The target is an acyl carrier protein family protein from an unclassified Burkholderia, possibly a single domain of it.

Target sequence: MENGIAEKNAFVAKVIGILEHIMAHKELDIHIEPDTPLFDSRILDSVTFVEFITALEVELDVSVPDQKMSTQFFATPAHIGEHFGN

Starting nanobody, numbered sequentially along the chain: EVQLVESGGGLVQTGDSLRLSCAASGSTDGIALMAWFRQAPGKQRELVARVTLAGITKYADFAKVRFTISRDTAKQTVYLQMSSLRPEDTAVYYCAVFKGMQFYWGQGTQVTVSS

This is the structural model for those sequences.
């Protein structure tokens, strides 16, 4: 039985957890939602973005090719779910 | 305003080794990752290997066994040690850095592997 919405929501929740973990190491207690704009809010910059995609590849077995290393594919946790989720 | 200077390319024989070097200068603050890409004639540019600030590496499948990326943080320099070279490795090799959410590229250095 396919339950794509629930699986996508679970994936997005894991993405948010990774982001909140990275932010906690920067001593920022930030609440992140599926529609939080990750670059405009300065949650991600080039350095934290590379840390984040590294965590995605290791923890979630996601492949991020260099052509997708841009704000377009990582604008919000929901966008990440659309481009990289199951 | 990052300047990248590659060196170490050349003509070699199948089975030879070669070490590529790339030094970054200018506005190097905020470099999140350094990488090597290559482009063979008629093909799209492809990742060879990359290394993050934390030292975490990623390799293309063709490079996993035969190539090693490393960096010298004090010199802002990245290296690609290539061994057991094959004619299929013939390409222009480009140094790249990721900064400001974009890649900055060197001019490239030619590697030619003859049989």
């Amino acid at each position: 039985m396919e339950n794509g919405i629930a699986e996508k929501n679970a994936f997005v929740a894991k993405v948010i957890g990774i982001l909140e973990h990275i932010m906690a190491h920067k001593e920022l207690d930030i609440h992140i939602e599926p529609d939080t704009p990750l670059f405009d809010s300065r949650i991600l910059d080039s350095v934290t973005f590379v840390e984040f995609i590294t965590a995605l590849e290791v923890e979630l077995d996601v492949s991020v090719p260099d052509q997708k290393m841009s704000t377009q594919f990582f604008a919000t946790p929901a966008h990440i779910g659309e481009h990289f989720g199951n | 305003e990052v300047q990248l200077v590659e060196s170490g390319g050349g003509l070699v024989q199948t089975g030879d080794s070669l070490r590529l070097s790339c030094a970054a200068s200018g506005s190097t603050d905020g470099i999140a990752l350094m990488a090597w890409f290559r482009q063979a004639p008629g093909k799209q540019r492809e990742l060879v290997a990359r290394v993050t600030l934390a030292g975490i590496t990623k390799y293309a499948d063709f490079a996993k066994v035969r190539f090693t990326i490393s960096r010298d943080t004090a010199k802002q320099t990245v290296y690609l040690q290539m061994s057991s070279l094959r004619p299929e490795d013939t390409a222009v090799y480009y140094c790249a850095v990721f900064k400001g959410m974009q890649f900055y590229w060197g001019q490239g250095t030619q590697v030619t592997v003859s049989s």

All structures and binding effects described here come from computational prediction, not laboratory measurement.

## Step 1: K58R and F98L

The starting nanobody is our first reference. Its CDR2 Lys58 forms a salt bridge with target Glu57 and a hydrogen bond to the target's Val64 backbone. Its CDR3 Phe98 rests against target Ser46, Phe49, Val50 and Met69.

Compared with the reference, K58R with F98L produces much looser predicted binding and is discarded. No reliable complex emerges. Arginine keeps the charge but changes its geometry, while leucine offers less surface than a ring, so either could be responsible.

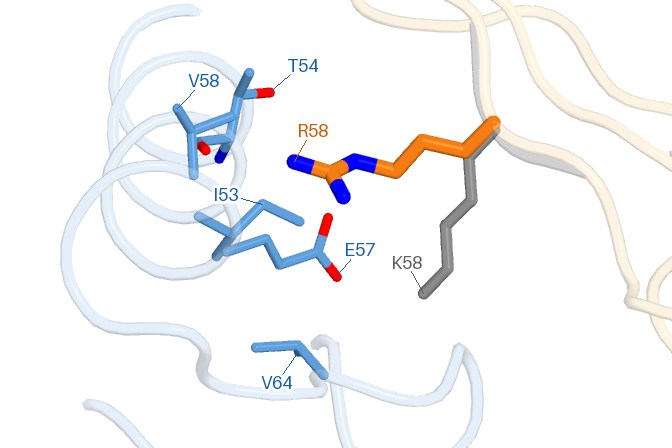
K58R overlaid on the reference pose near target Glu57 and Val64, with the old side chain gray, the new one orange and target residues blue. Each close-up shows one of several predicted models, with close polar atoms joined by dashes; some don't hold up in repeat predictions, and the text doesn't count them.

## Step 2: R50L and I56L

In CDR2, Arg50 makes a second salt bridge to target Glu57, and Ile56 touches target Thr54.

The pair is predicted to reduce affinity sharply, so the reference stands. The binder's placement becomes uncertain. Leucine cannot pair with a carboxylate, which makes R50L the likelier cause, though the two substitutions are not separated.

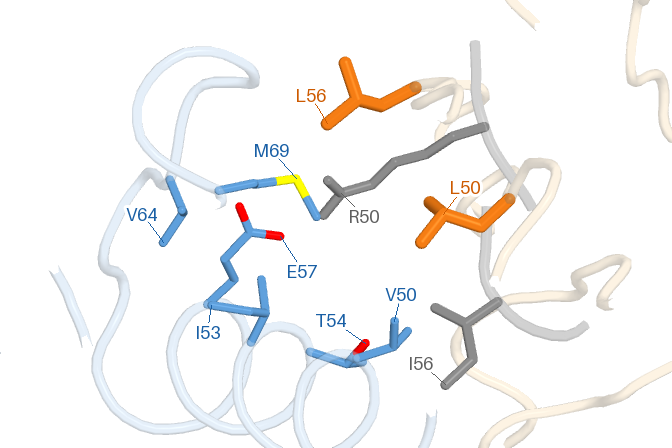
R50L and I56L with target Thr54 and Glu57.

## Step 3: F98L and F103L

Both CDR3 rings contact target Met69, with Phe103 also lying against target Asp66.

If we introduce these leucines, the model shows far looser binding, and we keep neither. It finds no dependable arrangement. Hydrophobicity alone may be insufficient where broad rings cover a methionine.

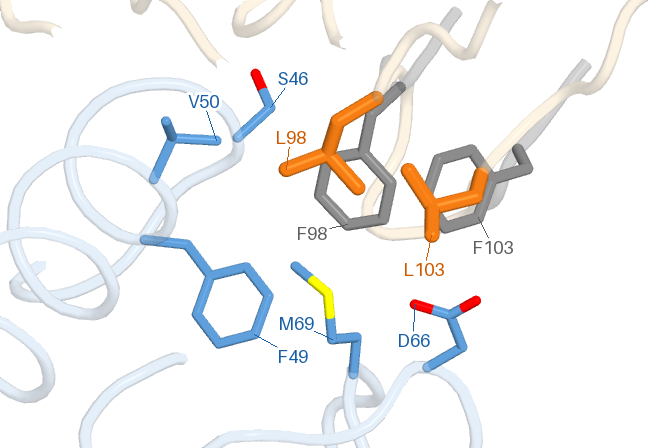
F98L and F103L with target Phe49, Val50, Asp66 and Met69.

## Step 4: L53F and F103S

The binder's CDR2 Leu53 touches target Val47, while its Phe103 covers target Asp66 and Met69.

This form is predicted to perform far worse than the reference and is dropped. Its contacts cannot be assigned reliably. Serine probably leaves the surface under the old ring exposed, although added bulk at binder position 53 could also interfere.

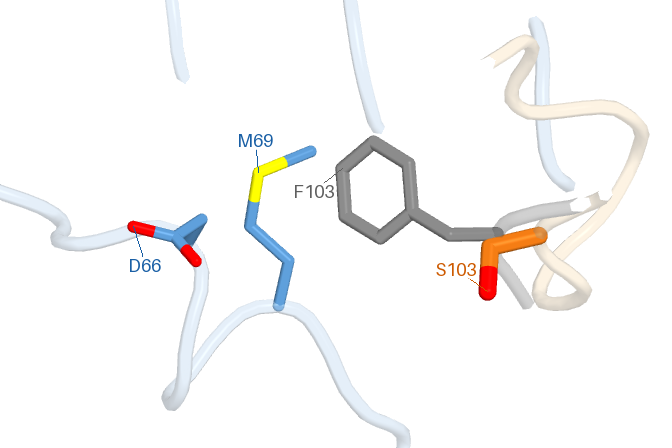
F103S overlaid on the reference pose beside target Asp66 and Met69.

## Step 5: G30Q and A32K

In CDR1, Gly30 grazes target Ser46 and Val47, and Ala32 nestles against those two and target Val50.

The expectation is that these substitutions weaken binding, so the reference is unchanged. The binder adopts a different pose, with its Lys32 against target Val58 and its Gln30 making no consistent contact. A long, charged side chain plausibly fits poorly in alanine's largely nonpolar site.

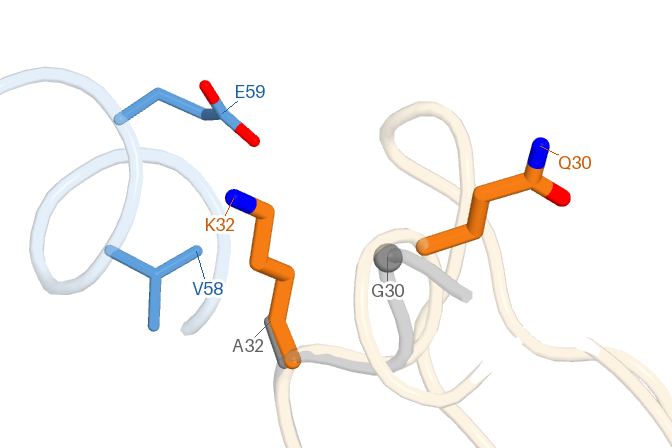
A32K and G30Q near target Val58 and Glu59, with the old binder overlaid on the new pose.

## Step 6: A32I and F98I

The binder's Ala32 and Phe98 share contacts with target Ser46 and Val50.

Here the two isoleucines lower predicted binding greatly and are set aside. No convincing pose remains. A branched side chain may crowd the first site, fail to replace the ring at the second, or both.

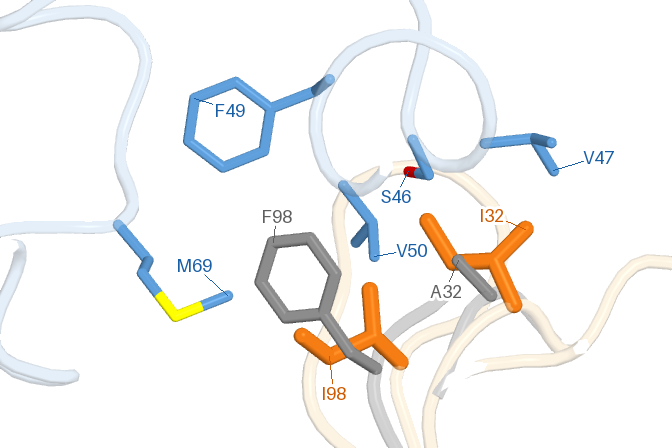
F98I and A32I overlaid on the reference pose by target Ser46, Val47, Phe49 and Val50.

## Step 7: R50F and L53M

The binder's Arg50 pairs with target Glu57, and its Leu53 meets target Val47.

These substitutions produce much looser modelled binding than the reference and are not retained. The docking is unresolved. Methionine is a fairly mild replacement for leucine, so suspicion falls on the lost positive charge.

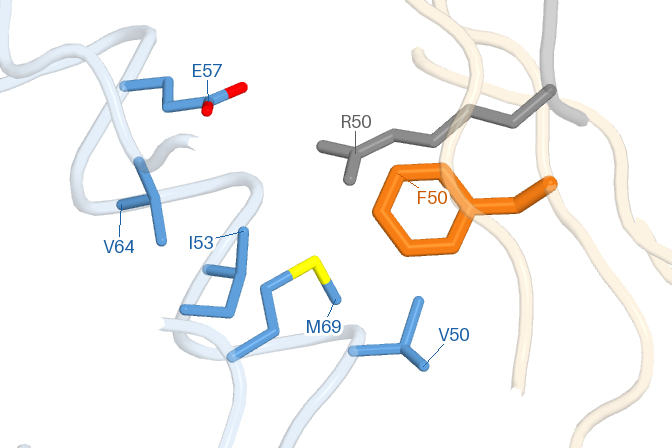
R50F with target Ile53, Glu57 and Val64.

## Step 8: R50N and K99Q

Binder Arg50 supplies a salt bridge to target Glu57, whereas CDR3 Lys99 only brushes target Ser46.

The combination is predicted to reduce affinity severely, and the reference stays. Again there is no trustworthy complex. Asparagine is polar but short and neutral, suggesting that polarity cannot replace arginine's reach and charge, though K99Q removes a charge too.

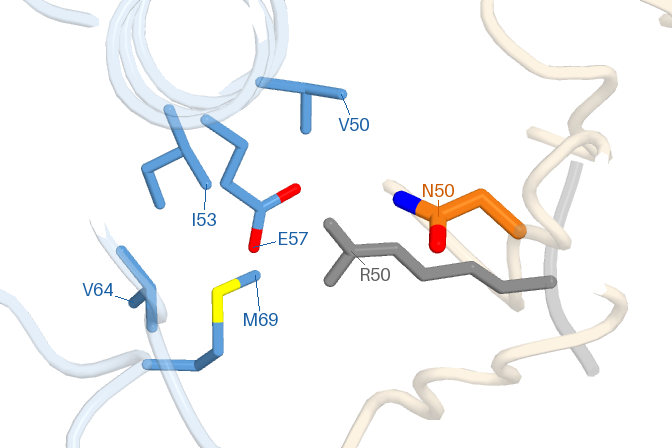
R50N with target Ile53, Glu57 and Val64.

## Step 9: F98I and F103K

The binder's Phe98 lies on the target helix bearing Phe49 and Val50, and its Phe103 on the loop bearing Asp66 and Met69.

With both substitutions, we see far looser predicted binding and carry neither forward. Lysine might in principle pair with target Asp66, but no settled pose supports that. Losing both rings is a likely explanation.

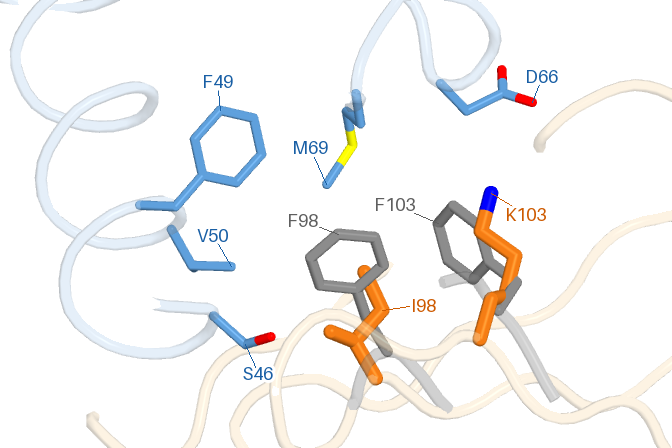
F98I and F103K overlaid on the reference pose near target Phe49, Asp66 and Met69.

## Step 10: R50Y and F98Q

Binder Arg50 engages target Glu57, and binder Phe98 covers target Ser46, Phe49, Val50 and Met69.

In the model, this form performs far worse than the reference and is discarded. Its position on the target is uncertain. Tyrosine lacks the charge and glutamine brings an amide to a hydrophobic patch, so both may contribute.

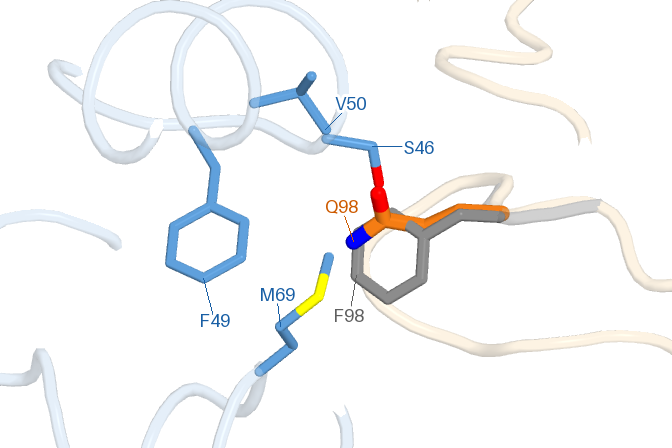
F98Q overlaid on the reference pose by target Phe49, Val50 and Met69.

## Step 11: L53I and K99R

The binder's Leu53 sits against target Val47, and its Lys99 skims target Ser46.

The prediction is that binding stays about the same, so we keep the reference. Binder Ile53 now only grazes target Val47, and Arg99 remains marginal. Both positions appear peripheral enough to accept conservative changes.

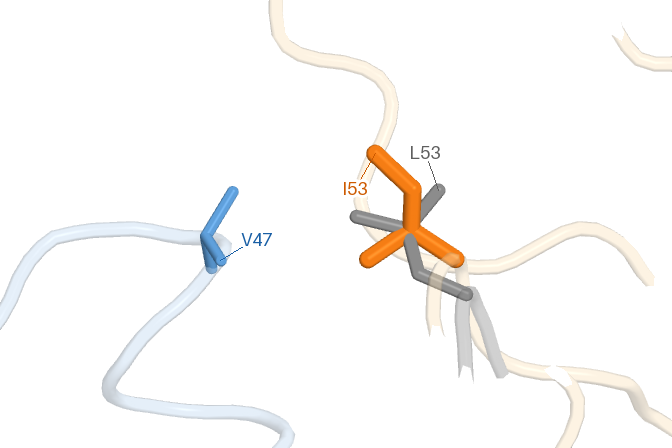
L53I beside target Val47.

## Step 12: Q102E and F103W

In CDR3, Gln102 has no consistent target contact, while Phe103 rests on target Asp66 and Met69.

Here the pair raises predicted binding and becomes the new reference. Binder Trp103 keeps both contacts and adds a hydrogen bond to the target's Asp66 backbone, while Glu102 stays unengaged. Two other hydrogen bonds disappear: binder Lys58 to the target's Val64 backbone, and the binder's Met101 backbone to target Ser46. Tryptophan's larger ring and NH donor plausibly explain the gain, but Q102E may share in it.

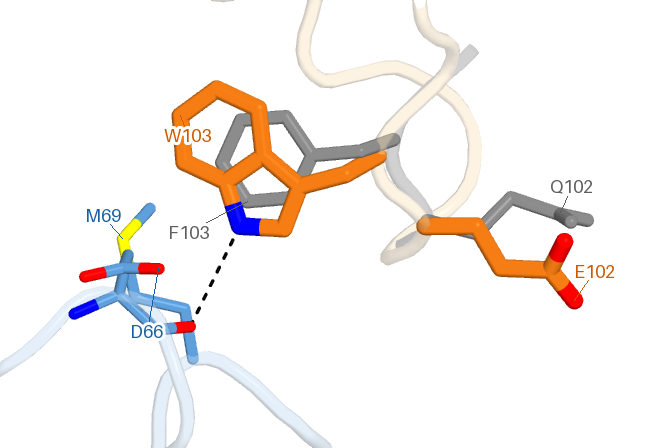
F103W and Q102E with target Asp66 and Met69.

## Step 13: D29F and T52S

CDR1 Asp29 makes no lasting target contact, and CDR2 Thr52 leans on target Val50.

The pair produces roughly equivalent predicted binding and is not adopted. Binder Phe29 finds no steady partner, and Ser52 only just reaches target Val50. Threonine's methyl group seems to contribute little.

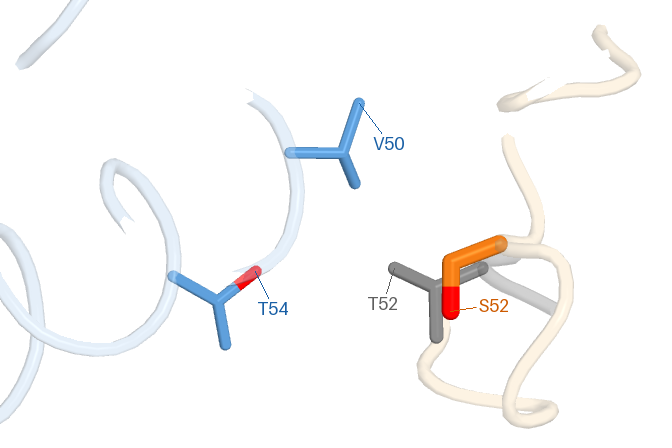
T52S near target Val50 and Thr54.

## Step 14: L33G and R50K

CDR1 Leu33 contacts target Val50, and binder Arg50 pairs with target Glu57.

These substitutions are predicted to reduce affinity greatly, leaving the reference in place. Binder Lys50 keeps the salt bridge and touches target Thr54, but Gly33 scarcely reaches target Val50. Elsewhere, the binder's Arg45 gains a salt bridge to target Asp66, and its Thr52 meets target Glu51 and Thr54. Meanwhile, binder Phe98 loses target Ser46, Met101 loses target Thr71, and Trp103 loses its hydrogen bond.

Removing leucine may unsettle the packing, or lysine may be an inadequate stand-in for arginine. Keeping the charge is not enough in this combination.

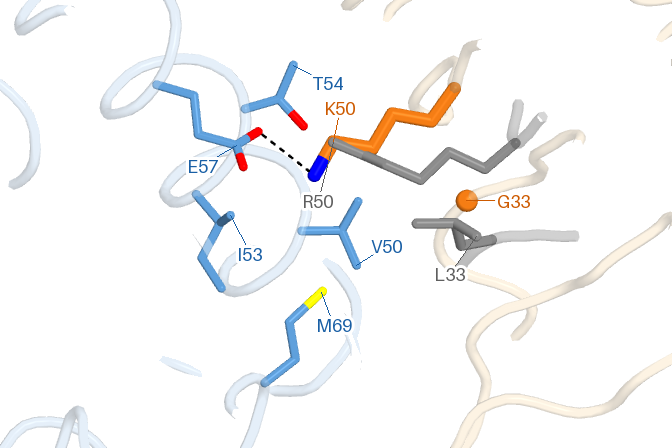
R50K and L33G with target Val50, Thr54 and Glu57.

## Step 15: K58R and M101T

Binder Lys58 pairs with target Glu57, while CDR3 Met101 reaches among target Phe39, Ser46, Phe49, Ser70 and Thr71.

If we introduce both substitutions, the model gives much looser binding, and neither is kept. No credible pose results. Threonine is probably too short to fill methionine's site, although K58R also appeared in the unfavorable first step.

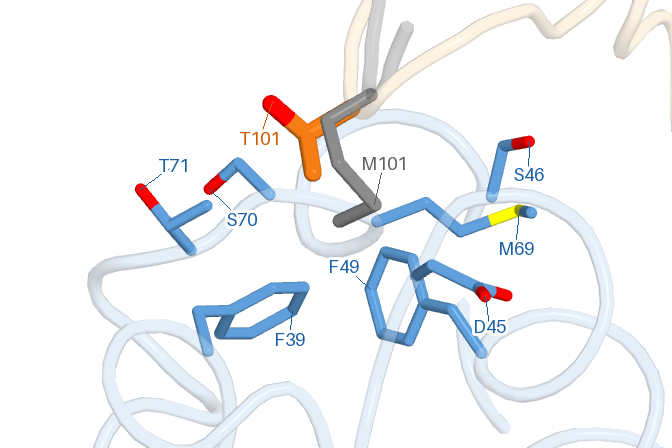
M101T with target Phe39, Ser46, Phe49, Ser70 and Thr71.

## Step 16: G30T and A32P

The binder's Gly30 lightly touches target Ser46 and Val47, and its Ala32 fits against these and target Val50.

This form is predicted to perform better than the reference and replaces it. Binder Pro32 keeps all of alanine's partners, Thr30 has no steady contact, and Phe98 loses target Ser46. The contacts do not explain the gain. Introducing a compact proline and replacing a glycine may both stiffen CDR1 in a suitable shape.

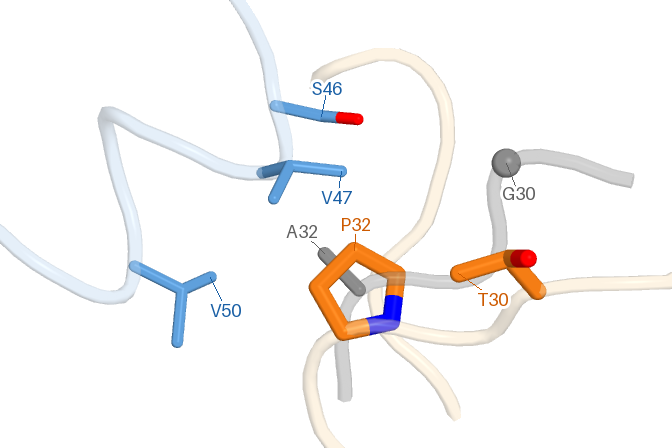
A32P and G30T with target Ser46, Val47 and Val50.

## What the target wants

The best design carries G30T, A32P, Q102E and F103W. It is predicted to bind far better than the start, with a confidently modelled interface.

Final sequence: EVQLVESGGGLVQTGDSLRLSCAASGSTDTIPLMAWFRQAPGKQRELVARVTLAGITKYADFAKVRFTISRDTAKQTVYLQMSSLRPEDTAVYYCAVFKGMEWYWGQGTQVTVSS

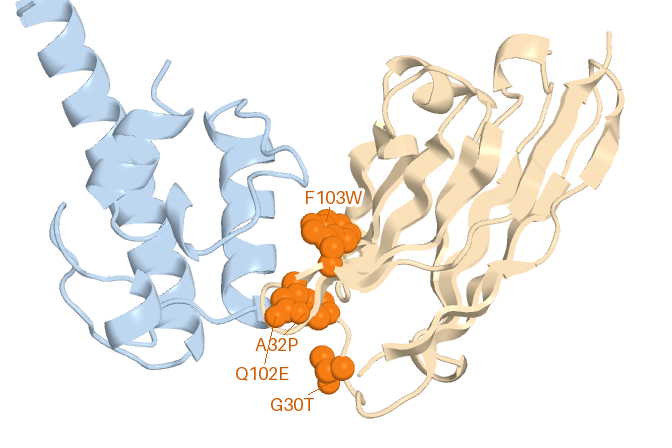
The final complex, with the target pale blue, the binder pale orange and side chains that differ from the start shown as orange spheres.

The predictions favor nonpolar coverage of target Phe49, Val50 and Met69 by the binder's Phe98, supported by Leu33. They favor a long, flexible Met101 reaching toward target Phe39, with the binder's Gly100 backbone hydrogen bonding to target Ser46. Binder position 103 suits an aromatic residue, preferably tryptophan, which joins framework Phe37 against target Asp66. Position 32 suits a compact residue such as proline, and target Glu57 is best met by the binder's Arg50 and Lys58.

Conservative changes appear tolerable at binder positions 52, 53 and 99. The predictions argue against replacing Arg50 or Lys58, losing the rings at 98 and 103, shortening Leu33 or Met101, or putting a long or branched side chain at 32. Because the substitutions came in pairs, these preferences for individual positions remain inferences.